# Reworking a minibinder for Pseudomonas valyl-tRNA synthetase

The target was valyl-tRNA synthetase from Pseudomonas, or possibly one domain of it. Its binding site was largely helical, mixing methionines and aromatic rings with charged side chains.

Target sequence: MRKTWIALMPLVIAGVAHSAQAKELATQDQYMCSWGAGTAARAQELKLSGVSLYAARQKIQVYKFAKSWMRMMALGITEQTYDSPSRFKPTAVRQSFYEDCVRYKLARK

The starting design was a 72-residue minibinder: NSEEYRLRIFERFLEEAREEVEEEEEEDDDSSSSLSSETIEKVLRKIDLFMFFNKGSGSRSLVRRFLRLLAQ

A model of the two together, with the target as the first chain:
């Protein structure tokens, strides 16, 4: 029978197996999660500053987005942010949003 | 009525995503192809992320209707 020792060249694999969630998101998914996190952080800044949801919506309506659908997504993120009772710092919201987004995208695989 | 507003935003988002898909196909050399698999994947990624933001149950019916229109 053939020798199987040729198949025993996966030295690097053992080290990678201990990497928790070393999966890579596609570049577009990373971009969108980062963009959404920034948008959520900005909405949190407005919320903590006492800006009403109505006023926040108006700011988004006049803001110039790179793509027209980004405005709609920003409106949705802002609704979710204001609907949350969270008073965490915007930087914490950015981080948690990004991590949640990444987990969501990976779980969908 | 926050849920109603979010559904209107989502509906508008789907229309604008369809419009962007049509614009990208016009910019490609192969303009006779209505939708490429790459363009469809881009739209699905945007929808998937929007579903993450909008956890309301009404969004699923709108997504199904949009996907049927896209498959025409």
């Amino acid at each position: 029978m053939r020798k199987t020792w040729i198949a025993l060249m996966p030295l690097v694999i053992a080290g990678v197996a201990h990497s928790a969630q070393a999966k890579e998101l596609a570049t577009q998914d990373q971009y969108m999660c980062s963009w959404g996190a920034g948008t959520a952080a900005r909405a949190q800044e407005l919320k903590l500053s006492g800006v009403s949801l109505y006023a926040a919506r108006q700011k988004i309506q006049v803001y110039k987005f790179a793509k027209s659908w980004m405005r709609m997504m920003a409106l949705g993120i802002t609704e979710q942010t204001y609907d949350s009772p969270s008073r965490f710092k915007p930087t914490a919201v950015r981080q948690s949003f990004y991590e949640d987004c990444v987990r969501y995208k990976l779980a969908r695989k | 009525n926050s849920e109603e507003y979010r559904l209107r935003i989502f509906e508008r988002f789907l229309e604008e995503a369809r419009e962007e898909v049509e614009e990208e196909e016009e910019e490609d050399d192969d303009s006779s192809s209505s939708l490429s698999s790459e363009t469809i994947e881009k739209v699905l990624r945007k929808i998937d992320l929007f579903m993450f933001f909008n956890k309301g149950s009404g969004s699923r019916s709108l997504v199904r209707r949009f996907l049927r229109l896209l498959a025409q």

All structures and outcomes here were computed rather than measured, with each effect judged by comparing predicted interfaces.

At the start, the binder's first helix ran from the target's Glu79 past Met72 to Trp69. Its second helix lay against the target's Met32, Met73, Phe97 and Tyr104. Each mutant was made from, and compared with, the best binder so far, called the incumbent.

## Mutant 1: Ser2→Arg and Leu49→Phe

As I read the prediction, Ser2→Arg with Leu49→Phe was a gain for binding. In helix 1, Ser2 had only grazed the target's Glu79, whereas arginine formed salt bridges with target Glu79 and Asp83, despite the like charge of target Arg57 nearby.

In helix 2, Leu49 had rested on target Met32. The larger phenylalanine also reached target Asp29, Cys33, Cys101 and Lys105. Either substitution could explain the gain, and both were carried forward.

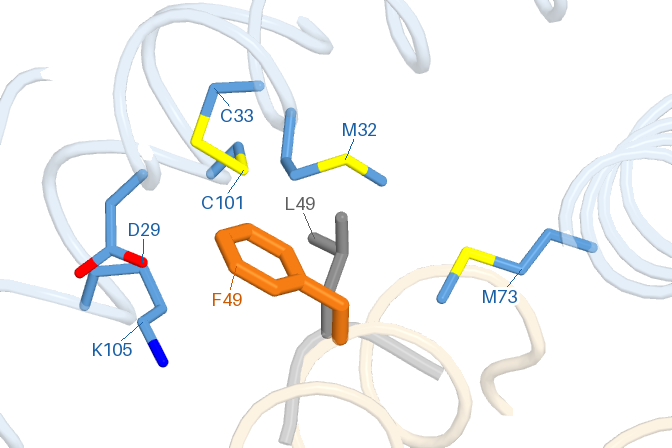
Leu49→Phe, with the old side chain in gray, the new one in orange, and target residues including Met32, Cys101 and Lys105 in blue. Dashes in these pictures mark polar contacts in a single prediction; the text follows the consensus of the predictions, so the two can differ.

## Mutant 2: Ala17→Leu and Phe52→Trp

Ala17→Leu and Phe52→Trp in the binder were expected to raise affinity greatly. Leucine turned a glancing contact from helix 1 into packing against target Trp69. In helix 2, tryptophan met the same target residues as phenylalanine (Phe97, Asp100, Cys101 and Tyr104) with a broader ring system. Both plausibly buried more nonpolar surface, and both joined the incumbent.

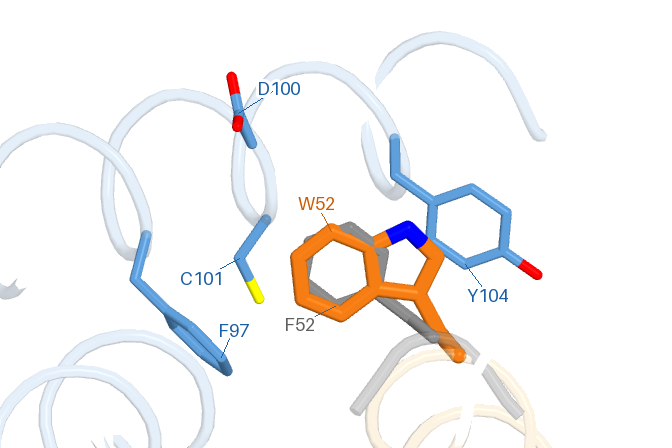
Phe52→Trp beside the target's Phe97, Asp100, Cys101 and Tyr104.

## Mutant 3: Arg2→Ala and Glu20→Arg

With Arg2→Ala and Glu20→Arg, the modelled interaction lost much of its strength. The mutant could not be placed reliably, leaving only the old contacts as clues. Alanine could not maintain Arg2's salt bridges. Glu20, further along helix 1, had paired with target Lys67 and hydrogen-bonded to target Trp69, so reversing its charge may have introduced repulsion. Neither substitution was kept.

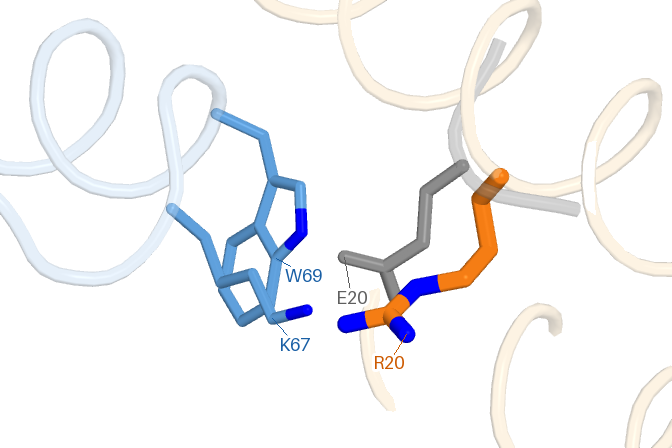
Glu20→Arg laid onto the earlier pose, near target Lys67 and Trp69.

## Mutant 4: Arg6→Tyr and Phe49→Tyr

For Arg6→Tyr with Phe49→Tyr, the prediction was a large affinity loss. In helix 1, Tyr6 still touched target Glu79 but lacked arginine's salt bridge to target Asp83. Tyr49 gained a hydrogen bond to target Asp29 and contact with target Met73, while leaving target Cys33 and Cys101. The missing charge or a hydroxyl among nonpolar neighbors could have been responsible, and the incumbent stayed.

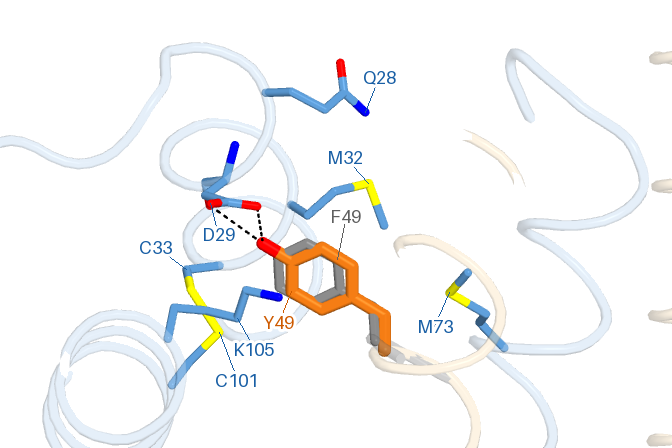
Phe49→Tyr among target residues including Asp29, Met32, Cys33, Met73 and Cys101.

## Mutant 5: Glu20→Gln, Asp48→Ala and Phe49→Leu

To my eye, Glu20→Gln, Asp48→Ala and Phe49→Leu amounted to a heavy loss in predicted binding. No dependable pose emerged. In helix 2, Asp48 had hydrogen-bonded to target Tyr104 and formed salt bridges with target Lys105 and Arg108. Neutralizing it and Glu20 probably weakened attraction to the target's basic residues, while leucine gave up the ring at position 49. All three were dropped.

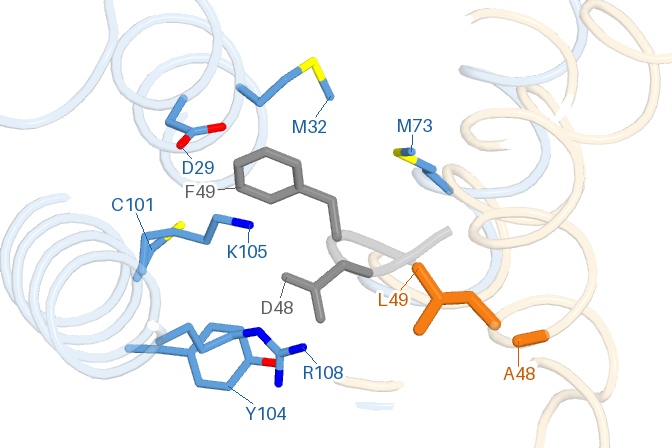
Phe49→Leu and Asp48→Ala laid onto the earlier pose, near target Met32, Tyr104, Lys105 and Arg108.

## Mutant 6: Tyr5→His, Glu20→Arg and Lys46→Arg

Tyr5→His, Glu20→Arg and Lys46→Arg were expected to lower affinity sharply. In the incumbent, Tyr5 of helix 1 lay against target Arg57 and Glu79, and Lys46 of helix 2 against target Trp69. The mutant's placement was uncertain, and it was discarded. It shared Arg20 with mutant 3, casting suspicion on a positive charge near target Lys67, though neither mutant isolated it.

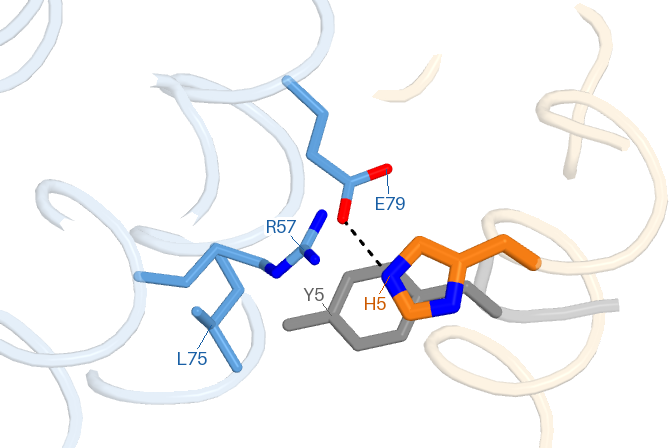
Tyr5→His with the target's Arg57, Leu75 and Glu79.

## Mutant 7: Glu16→Leu, Phe53→Ala and Lys55→Pro

The modelled interaction of the Glu16→Leu, Phe53→Ala and Lys55→Pro mutant gained strength over the incumbent. In helix 1, Leu16 gave up a hydrogen bond to target Ser68 but kept packing against it and target Trp69, now with a nonpolar side chain. At the end of helix 2, Ala53 shed most of phenylalanine's contacts with target Met32, Trp35, Met73, Ile77 and Phe97.

In the following loop, Pro55 stayed against target Gln80 and added a backbone hydrogen bond to it, while the binder's Asn54 bonded to the backbone of target Ile77. The binder's Phe49 also traded target Asp29 and Cys33 for Met73 and Phe97. Repacking and a stiffer loop may have offset the lost ring. All three substitutions were kept.

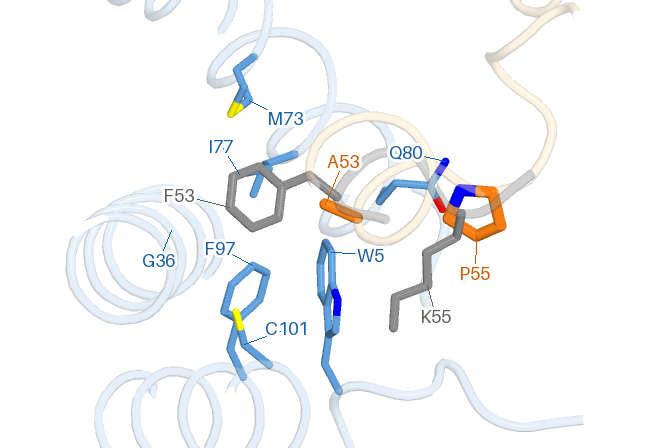
Phe53→Ala and Lys55→Pro near target Met73, Ile77, Gln80 and Phe97.

## Mutant 8: Leu16→Gln and Phe50→Glu

Leu16→Gln with Phe50→Glu brought a steep drop in predicted affinity. Phe50 had rested on target Met73 from helix 2, and Leu16 on target Ser68 and Trp69. The mutant had no trustworthy pose, but polar replacements, especially a charged one facing methionine, probably suited this greasy surface poorly. The incumbent held.

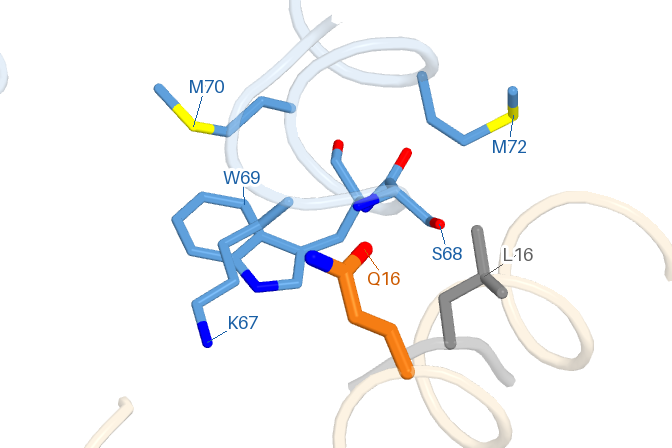
Leu16→Gln laid onto the earlier pose, near target Ser68, Trp69 and Met72.

## Mutant 9: Arg45→Leu and Lys46→Ile

I read Arg45→Leu with Lys46→Ile as a major loss for computed binding. In helix 2, Arg45 had formed a salt bridge with target Asp29, which leucine could not do. Branched isoleucine may also have fitted target Trp69 less well than flexible lysine. Without a reliable pose the cause remained open, and both were set aside.

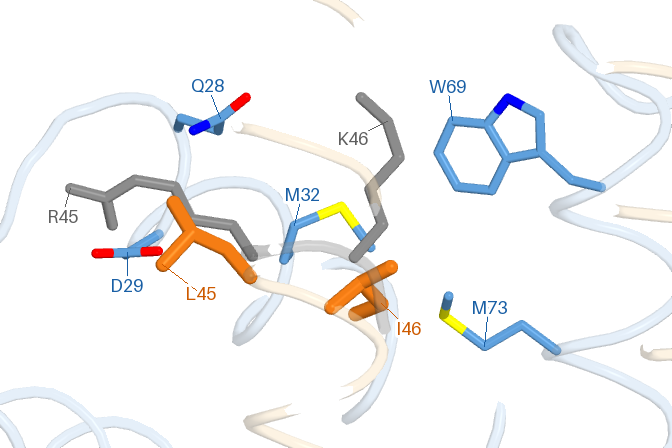
Arg45→Leu and Lys46→Ile laid onto the earlier pose, near target Asp29, Met32 and Trp69.

## Mutant 10: Tyr5→Ile and Arg45→Tyr

Tyr5→Ile and Arg45→Tyr were expected to leave affinity roughly intact. Ile5 kept contact with target Arg57 but lost target Glu79, which the binder's Ile9 picked up. Tyr45 replaced the salt bridge to target Asp29 with a hydrogen bond and lay against target Gln28, Met32 and Lys105. That bridge therefore looked replaceable, but the incumbent remained.

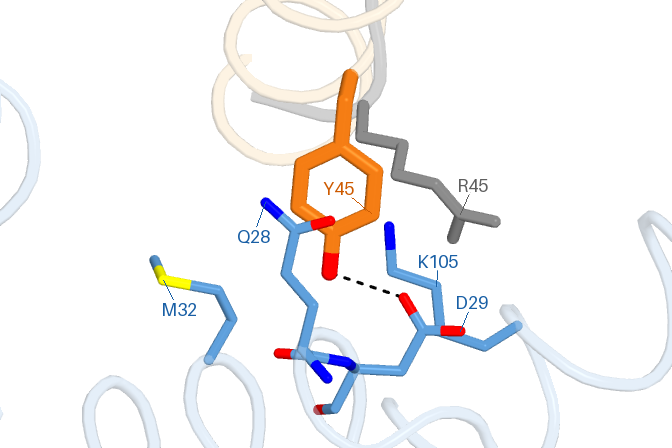
Arg45→Tyr beside target Gln28, Asp29, Met32 and Lys105.

## Mutant 11: Arg6→Lys and Glu20→Met

With Arg6→Lys and Glu20→Met, the predicted interaction was far weaker than the incumbent's. The binding geometry was unresolved. Lysine preserved the charge that had paired with target Asp83, whereas methionine removed the carboxylate that had hydrogen-bonded to target Trp69. That made position 20 the likelier cause, although neither substitution was retained.

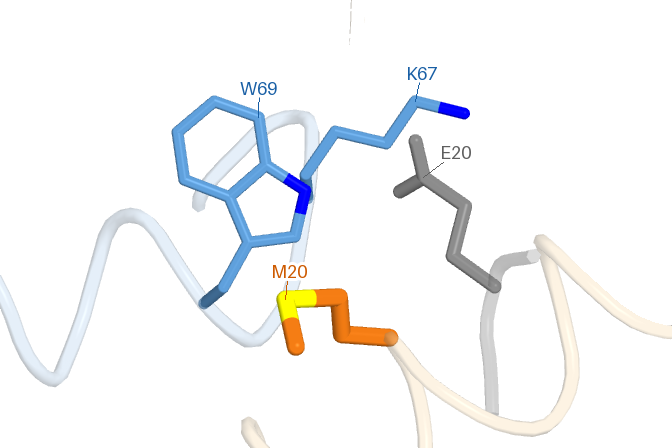
Glu20→Met laid onto the earlier pose, beside target Lys67 and Trp69.

## Mutant 12: Tyr5→His and Arg45→His

Tyr5→His with Arg45→His came out about level in predicted affinity. His5 hydrogen-bonded to target Arg57 and Glu79, where tyrosine had simply packed. His45 lost the salt bridge and only brushed target Asp29 and Lys105. Either both positions were tolerant or the effects cancelled, and the incumbent was unchanged.

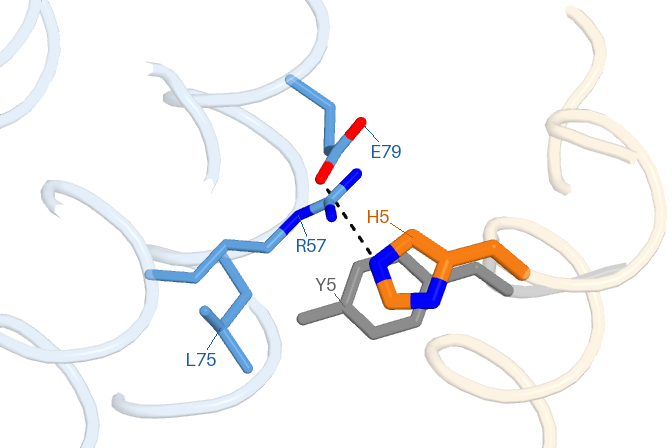
Tyr5→His alongside target Arg57, Leu75 and Glu79.

## Mutant 13: Arg6→Lys, Ile9→Val and Lys46→Ile

The way I saw it, Arg6→Lys, Ile9→Val and Lys46→Ile were a large loss for predicted binding. The binder shifted, and Lys6 merely skimmed target Gln80 instead of pairing with target Asp83. Ile9 in helix 1 had touched target Met72 and Leu75, but neither Val9 nor Ile46 held a steady contact. The binder's Glu20 also lost its hydrogen bond to target Trp69. Ile46, shared with mutant 9, was a suspect, and the mutant was dropped.

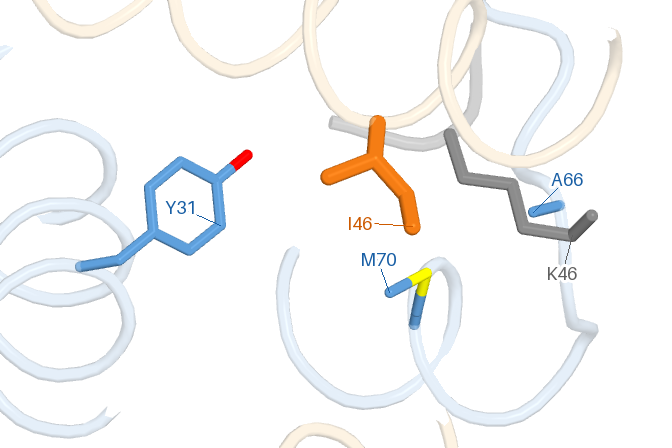
Lys46→Ile with the old binder laid onto the new pose, near target Tyr31, Ala66 and Met70.

## Mutant 14: Arg6→Lys and Phe50→Glu

Arg6→Lys and Phe50→Glu were expected to cut affinity severely. No convincing pose was found, and neither was kept. Lysine could in principle still pair with target Asp83, so the simpler explanation, as in mutant 8, was the cost of replacing a ring with a carboxylate against target Met73.

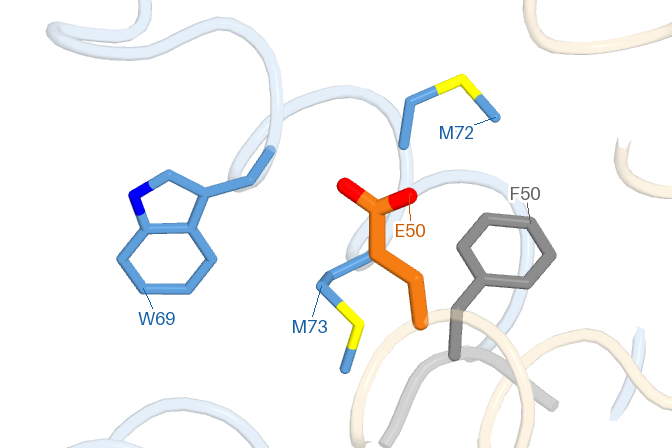
Phe50→Glu with the target's Trp69, Met72 and Met73.

## Mutant 15: Glu20→Asp, Ser33→Glu and Lys46→Ile

The computed interaction of the Glu20→Asp, Ser33→Glu and Lys46→Ile mutant fell far below the incumbent's. The shorter Asp20 still touched target Trp69 but lost the hydrogen bond to it and the contact with target Lys67. Binder position 33, in a loop, had no steady contact before or after, and Ile46 met target Trp69 as lysine had. These modest changes did not fully explain so large a loss, though Ile46 was again present. The incumbent stayed.

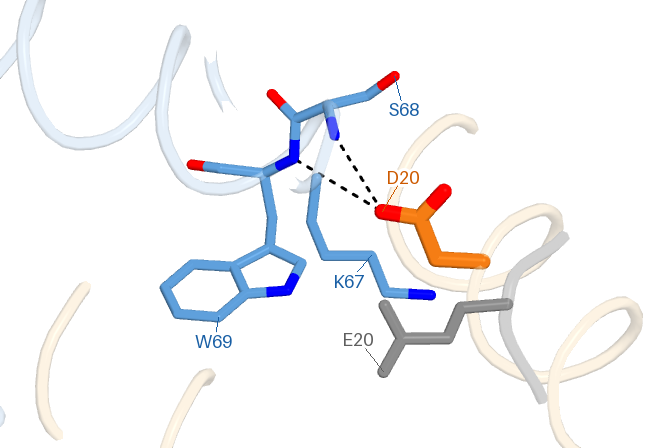
Glu20→Asp near target Lys67, Ser68 and Trp69.

## Mutant 16: Arg6→Lys, Ile9→Val and Asn54→Ala

For Arg6→Lys, Ile9→Val and Asn54→Ala, the prediction was an affinity gain. Lys6 kept the salt bridge to target Asp83 and added packing against target Glu79, while Val9 retained target Met72 and Leu75. Ala54 stayed on target Gly76 but lost the hydrogen bond to target Ile77.

Elsewhere, the binder's Glu20 paired with target Lys67, its Phe49 reached target Trp35, and its Phe50 reached target Gly76, suggesting a closer fit. All three substitutions were adopted. Mutant 13 had also carried Lys6 and Val9, so the difference lay in keeping Lys46, adding Ala54, or both.

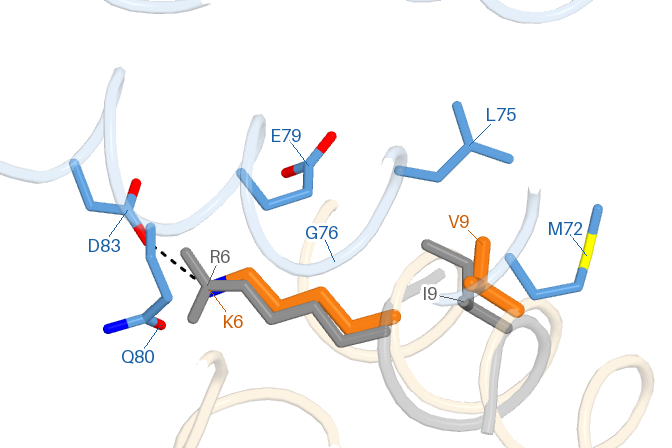
Ile9→Val and Arg6→Lys near target Met72, Leu75, Glu79 and Asp83.

## Mutant 17: Glu20→Asp, Glu41→Arg and Arg45→Gly

I took Glu20→Asp, Glu41→Arg and Arg45→Gly to be a non-event for predicted binding. This time Asp20 kept both the salt bridge to target Lys67 and the hydrogen bond to target Trp69, so a shorter acid could serve. Position 41 in helix 2 had no steady target contact in either form, and Gly45 gave up the bridge to target Asp29. None was carried forward.

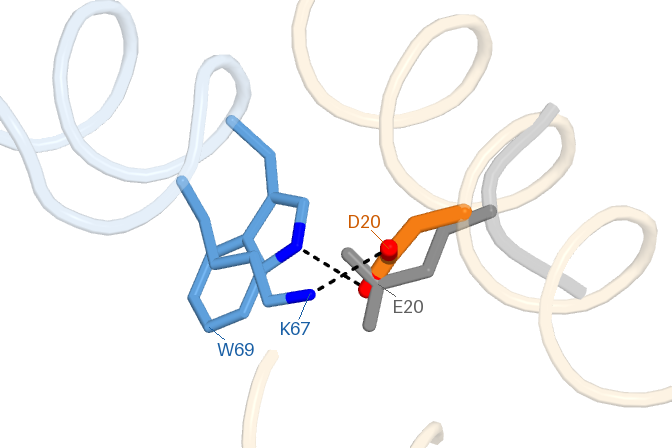
Glu20→Asp beside the target's Lys67 and Trp69.

## The final design

Mutant 16 was the best overall, with predicted binding far better than the starting design's and a confidently modelled interface. It carried Ser2→Arg, Arg6→Lys, Ile9→Val, Glu16→Leu, Ala17→Leu, Leu49→Phe, Phe52→Trp, Phe53→Ala, Asn54→Ala and Lys55→Pro.

Final sequence: NREEYKLRVFERFLELLREEVEEEEEEDDDSSSSLSSETIEKVLRKIDFFMWAAPGSGSRSLVRRFLRLLAQ

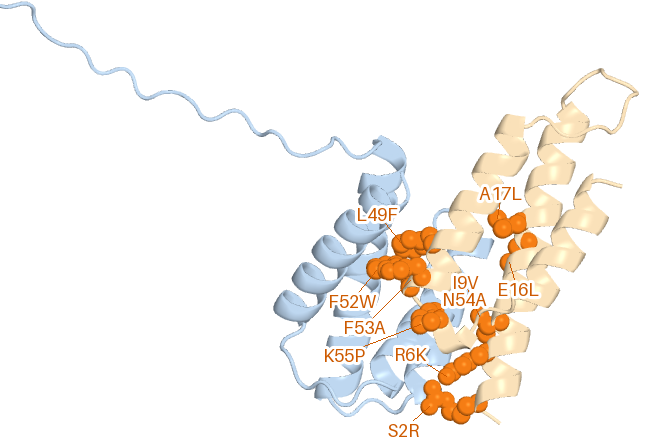
The final complex, with the target in pale blue, the binder in pale orange and side chains that differ from the start as orange spheres.

## What this target wanted from a binder

Because substitutions always came in groups, preferences at single positions remained inferences. The predictions favored an aromatic cluster on helix 2, with Phe49, Phe50 and Trp52 covering the target's Met32, Met73, Phe97 and Tyr104. Small residues at binder positions 53 and 54, followed by proline, fitted alongside it.

On helix 1, they favored nonpolar side chains at 9, 16 and 17, around the unvaried Phe13, facing target Trp69, Met72 and Leu75. Complementary charges flanked this core: basic residues at binder positions 2 and 6 for target Glu79 and Asp83, an acid at 20 for target Lys67 and Trp69, and another at 48 for target Arg108. Keeping the binder's Lys46 against target Trp69 was also favored, while positions 5 and 45 tolerated variety.

The predictions argued most consistently against removing the acid at binder position 20, placing glutamate at 50 or placing isoleucine at 46. Tyrosine at 6 or 49 also deserved caution, on thinner evidence.